Scientist: What surface does the binder cover on this target, a putative ORFan protein from Tupanvirus?

Colleague: A largely hydrophobic stretch of beta strands and the neighboring loops. The binder lays a short strand along one of them, with helices and loops packed around it. All the structures and binding outcomes here come from computation, not from measurement.

Scientist: The target sequence is MYDTYYPCYVPQTCSNLSFSKGDTGPPGPQGPRGDPGASTLLVNSGIYGTAGTIYTQYLKSGITFTFKRNATGQYNFTMTGANTMALGYLSLMSSQPLFANFGTFTTTTASTTGTIFVWDTTSTPTDPGILFLQLVQAS

The starting minibinder, 78 residues long, is LDVKEFKELIKDLDNEFVKKMIENQIDQAQKFVEKNNLSEKQIKQIQKMLKEAIEKQVEAVKKKDYRKLTFLGFPDIQ

Each step is compared with the baseline, the best design so far. What does Pro75→Phe do? This binder loop proline rests against target Ala86, Leu87 and Phe105.

Colleague: The calculation strongly disfavors it, and no reliable bound arrangement emerges. Proline is compact and restricts the backbone, so a large aromatic replacement may both crowd the site and loosen the loop.

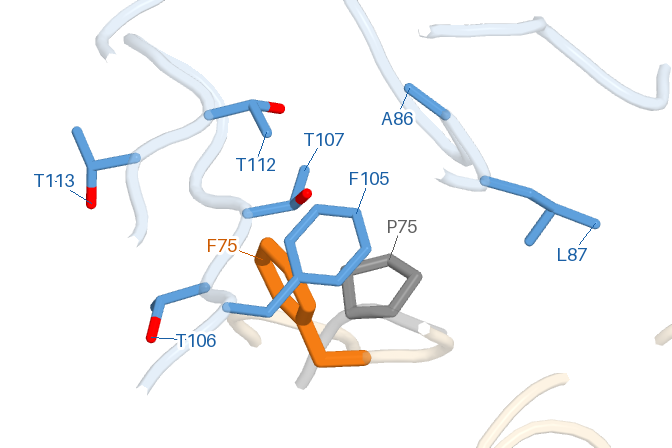
Pro75→Phe, overlaid on the baseline pose near target Ala86, Leu87 and Phe105, with the old side chain gray, the new one orange and target residues blue. Here and below, any dashes link polar atoms that lie close in one sampled model; a bond that most other predictions lack is treated as absent in the text.

Scientist: And Gly73→Val? The glycine sits in the binder's strand, hydrogen-bonded backbone to backbone with target Gly88.

Colleague: That variant is predicted to bind far more weakly, and its placement is uncertain. Valine usually suits strands, but here there may be no room for a branched side chain while the backbones stay paired.

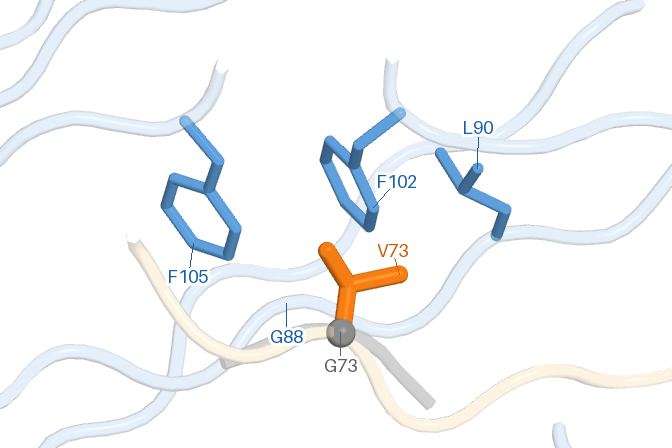
Gly73→Val, overlaid on the baseline pose beside target Gly88, Leu90, Phe102 and Phe105.

Scientist: Next door, Leu72 lies against target Tyr89. What about Leu72→Ser?

Colleague: It is heavily disfavored, and the model cannot settle on a complex. Small, polar serine probably fails to cover the tyrosine ring as leucine does.

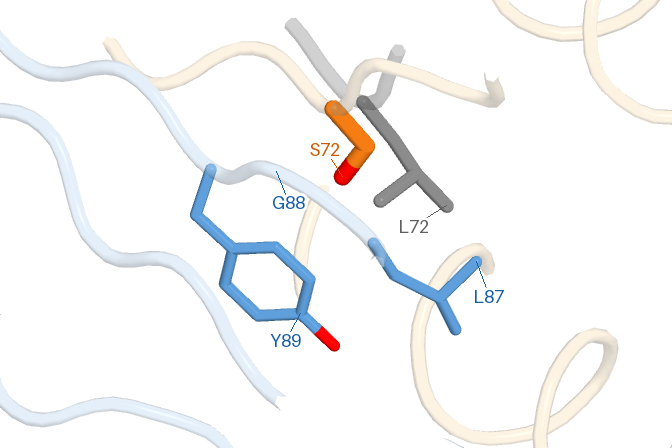
Leu72→Ser beside target Leu87, Gly88 and Tyr89.

Scientist: Suppose Leu72→Val comes with Asn24→Lys and Lys63→Asn. Besides the leucine's contact with target Tyr89, Asn24 in the second helix grazes target Asn101, and Lys63 in the third has no lasting contact.

Colleague: Predicted binding is about the same, so the baseline stays. Val72 still meets target Tyr89, while Lys24 and Asn63 have no steady partner. Set beside serine, this suggests that position 72 needs nonpolar surface more than leucine's exact shape, although the accompanying mutations blur the comparison.

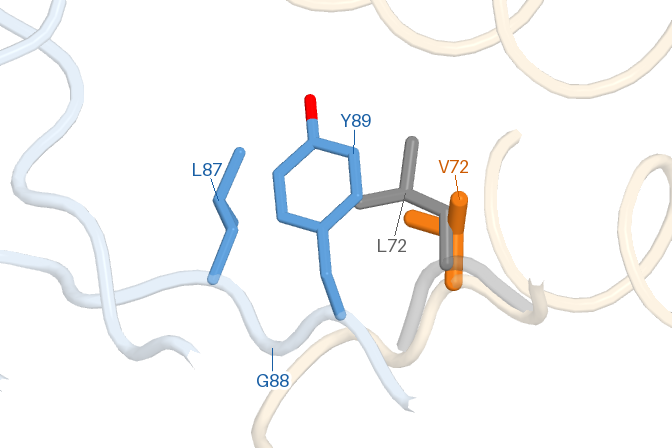
Leu72→Val beside target Leu87, Gly88 and Tyr89.

Scientist: What happens with Phe17→Lys? That phenylalanine, in the binder's second helix, packs against target Phe99 and Trp119.

Colleague: The calculation favors it, and it becomes the baseline. Lys17 hydrogen-bonds to the backbone of target Thr121 and to target Ser123. The position seems to lie where the aromatic patch meets a polar loop, which would suit a long side chain with an amine at its tip.

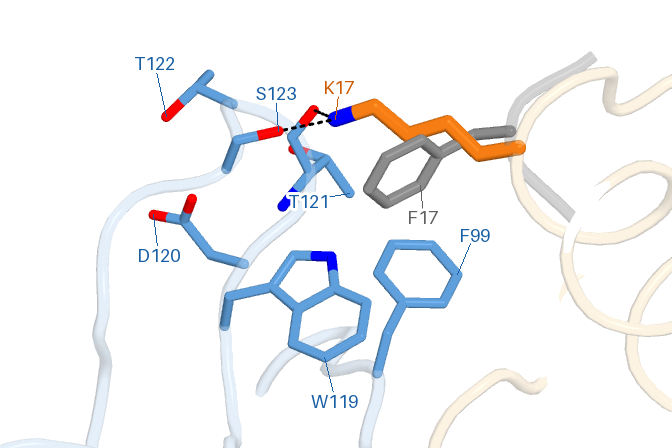
Phe17→Lys near target Phe99, Trp119, Thr121 and Ser123.

Scientist: Now take Leu38→Phe, Pro75→Asn and Asp76→Leu, all in binder loops. Leu38 touches target Met85, Pro75 sits on target Ala86, Leu87 and Phe105, and Asp76 pairs its backbone with target Phe105 and Thr107.

Colleague: Predicted binding falls sharply, with no dependable pose. Losing the proline is a plausible cause, since replacing it alone is already costly, but either of the other mutations could contribute.

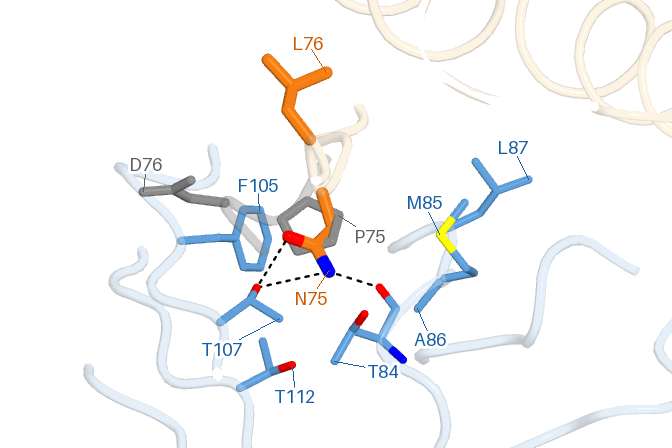
Pro75→Asn and Asp76→Leu near target Ala86, Leu87, Phe105 and Thr107.

Scientist: How does Phe32→Trp fare? Phe32 reaches from the second helix to target Met85 and Leu87.

Colleague: It is strongly disfavored by the calculation. Trp32 touches the same residues, so the contacts don't explain the loss. Perhaps the larger ring fits poorly between the binder's own core and the target.

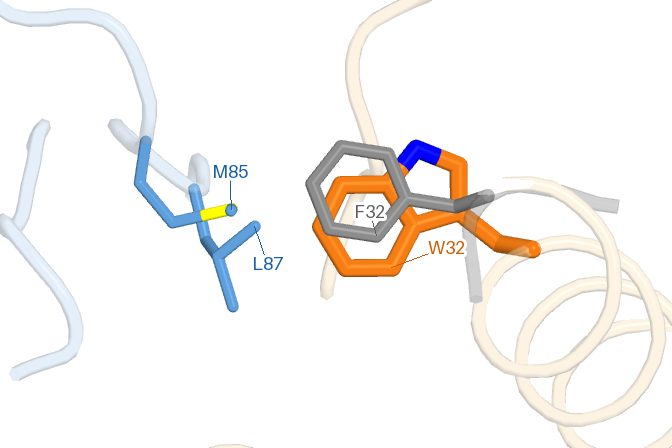
Phe32→Trp beside target Met85 and Leu87.

Scientist: What about Asn15→His, at a binder loop position with no consistent target contact?

Colleague: This one is predicted to bind more tightly and is carried forward with Lys17. His15 just brushes target Phe99, while binder Val18 loses its contact with that ring. Histidine may help cover the aromatic patch, but so light a touch is thin evidence.

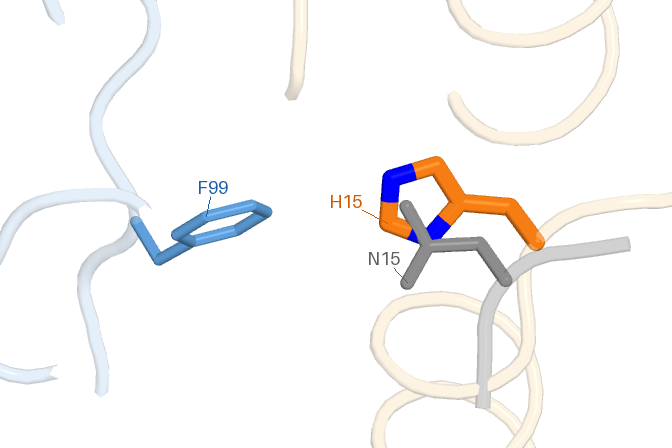
Asn15→His near target Phe99.

Scientist: Consider Met21→Val, Arg67→Leu and Pro75→Met. In this baseline, Met21 in the second helix lies on target Phe99 and Trp119, and the loop residue Arg67 on target Ser94. Pro75 is the proline beside target Phe105.

Colleague: The set is heavily disfavored and yields no trustworthy complex. The proline is gone again, and valine may be too short to reach the aromatic rings that methionine covers. The effects can't be separated.

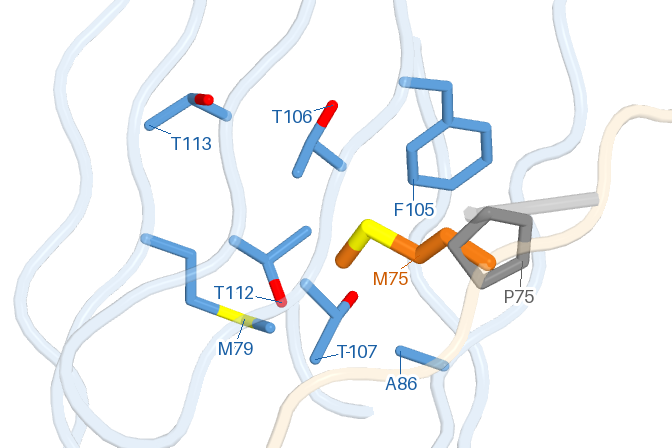
Pro75→Met, overlaid on the baseline pose near target Ala86, Phe105 and Thr107.

Scientist: And Met21→Arg with Lys48→Leu and Leu50→Tyr? Met21 covers target Phe99 and Trp119. In the third helix, Lys48 forms a salt bridge with target Asp35, and Leu50 has no stable target contact.

Colleague: Much weaker binding is predicted, with no clear docking position. The mutations put a charge at a hydrophobic contact, remove the salt bridge's positive partner and enlarge a residue that may support the binder's fold. Any of those could be responsible.

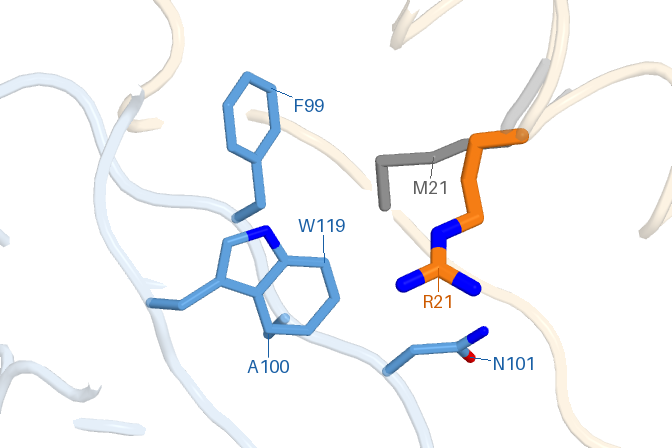
Met21→Arg near target Phe99, Ala100, Asn101 and Trp119.

Scientist: What of Gln42→Asn, Glu52→Gln and Asp76→Glu? In the third helix, Gln42 skims target Met85, Ala138 and Ser139, and Glu52 skims target Pro32 and Arg33. Asp76 makes the backbone bonds to target Phe105 and Thr107.

Colleague: Conservative as they look, together they are strongly disfavored. Asn42 settles against target Ser139, Gln52 has no steady contact, and Glu76 keeps the backbone bonds. Target Leu87 loses binder Pro75 but gains binder Leu72, and binder Ile77 picks up target Thr107. The binder's tail may shift, though these contacts hardly explain so large a loss.

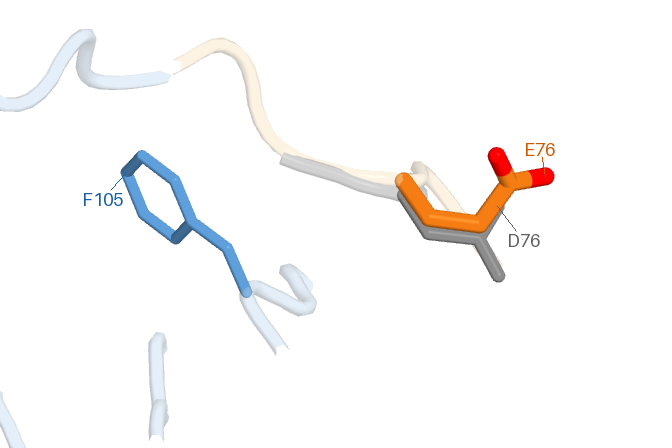
Asp76→Glu beside target Phe105.

Scientist: What does Met49→Leu do? From the third helix, Met49 contacts target Pro32, Leu87, Tyr89 and Val136, with a backbone hydrogen bond to that tyrosine.

Colleague: It is predicted to bind more weakly. Leu49 keeps only target Pro32. Methionine's longer, unbranched chain probably reaches into a hydrophobic recess that leucine cannot.

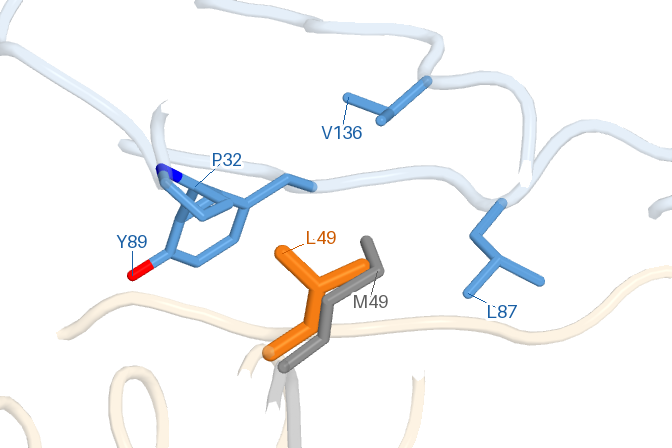
Met49→Leu among target Pro32, Leu87, Tyr89 and Val136.

Scientist: And Arg67→Ile alone, replacing the loop arginine that leans on target Ser94?

Colleague: The calculation disfavors it. Ile67 touches target Met93 as well as Ser94, and binder Val18 regains target Phe99, so added contacts are no guarantee of a gain. A branched hydrophobic residue may suit this loop poorly, but the cause is unclear.

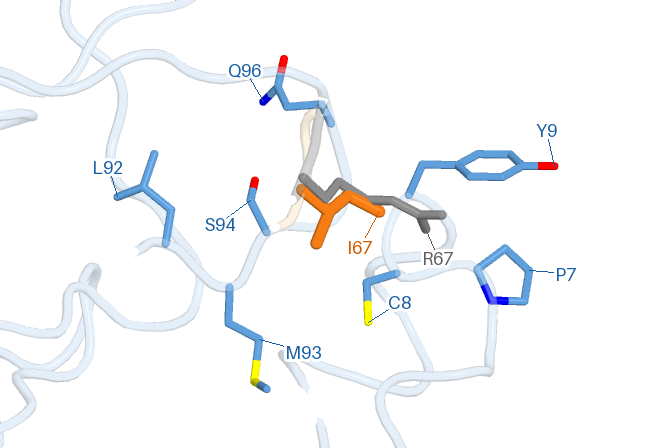
Arg67→Ile near target Leu92, Met93, Ser94 and Gln96.

Scientist: How about Leu38→Tyr? In the current baseline, this loop leucine only lightly touches target Met85.

Colleague: Predicted binding drops a long way. Tyr38 packs against target Met85, but binder Phe32 loses its hold there, while binder Val18 again meets target Phe99. The ring may displace a more useful neighbor. That would also fit the earlier loss with the set containing Leu38→Phe.

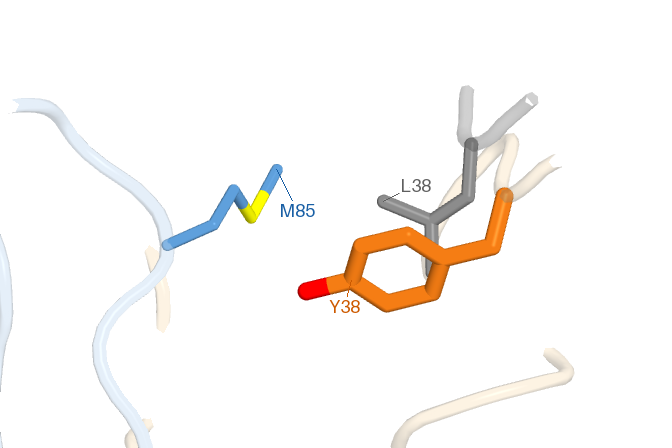
Leu38→Tyr beside target Met85.

Scientist: Take Lys41→Arg, Arg67→Ser and Leu72→Met together. Lys41, in the third helix, grazes target Gly37 and Ser139, Arg67 rests on target Ser94, and Leu72 on target Tyr89.

Colleague: The combination is favored, and all three mutations enter the baseline. Arg41 brushes target Ser139, Ser67 brushes target Leu92, and Met72 keeps the contact with target Tyr89. Methionine fits the apparent need for nonpolar surface there, and serine may sit more easily in the loop than isoleucine, but no single mutation can take the credit.

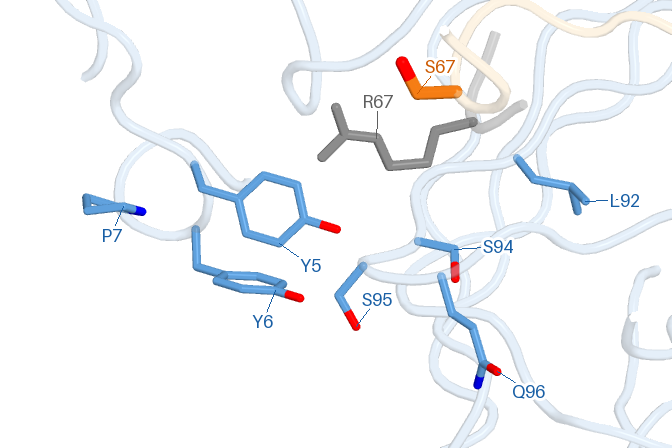
Arg67→Ser near target Leu92, Ser94, Ser95 and Gln96.

Scientist: What about Thr70→Ile? Just before the binder's strand, the threonine makes glancing contact with target Leu90 and Ser91.

Colleague: Tighter binding is predicted, so it is kept. Ile70 lightly touches the same residues and also target Tyr89. Isoleucine retains threonine's branching while adding nonpolar surface, which may help beside the paired strands, though the contacts change little.

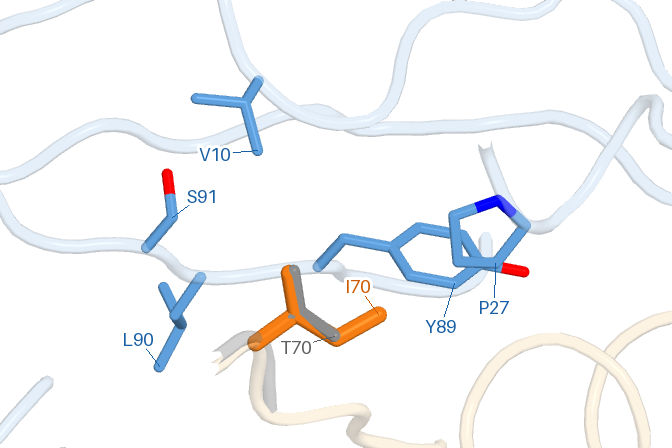
Thr70→Ile near target Tyr89, Leu90 and Ser91, with the earlier binder overlaid on the new pose.

Scientist: Which design comes out best overall?

Colleague: That one, carrying Asn15→His, Phe17→Lys, Lys41→Arg, Arg67→Ser, Thr70→Ile and Leu72→Met. It is predicted to bind far more tightly than the start, with a confidently modelled interface.

Its sequence is LDVKEFKELIKDLDHEKVKKMIENQIDQAQKFVEKNNLSERQIKQIQKMLKEAIEKQVEAVKKKDYSKLIFMGFPDIQ

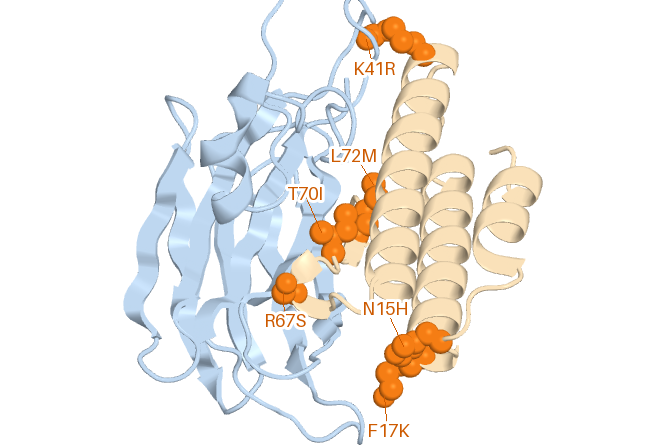
The final complex, with the target pale blue, the binder pale orange and the side chains that differ from the start as orange spheres.

Scientist: So what does this target want from a binder?

Colleague: The predictions favor backbone pairing surrounded by closely fitted hydrophobic side chains. Binder Phe71 and Gly73 pair with target Leu90 and Gly88, and binder Asp76 and Gln78 continue along target Phe105 and Thr107. Within that stretch, they favor keeping glycine at 73, proline at 75 and a nonpolar residue at 72 against target Tyr89.

Around target Met85 and Leu87, the preferred binder residues are Phe32, Leu38 and the long, flexible Met49. Target Phe99 is covered by binder His15, Lys17, Val18, Met21, Leu69 and Phe71, with the lysine also hydrogen-bonding to the adjacent polar loop. Isoleucine is favored over threonine at binder position 70. Binder Met21 and the salt bridge from binder Lys48 to target Asp35 look worth keeping, though neither is changed in isolation.

The calculations argue against added bulk at binder positions 32, 38, 73 and 75, a small polar residue at 72, leucine at 49 and isoleucine at 67.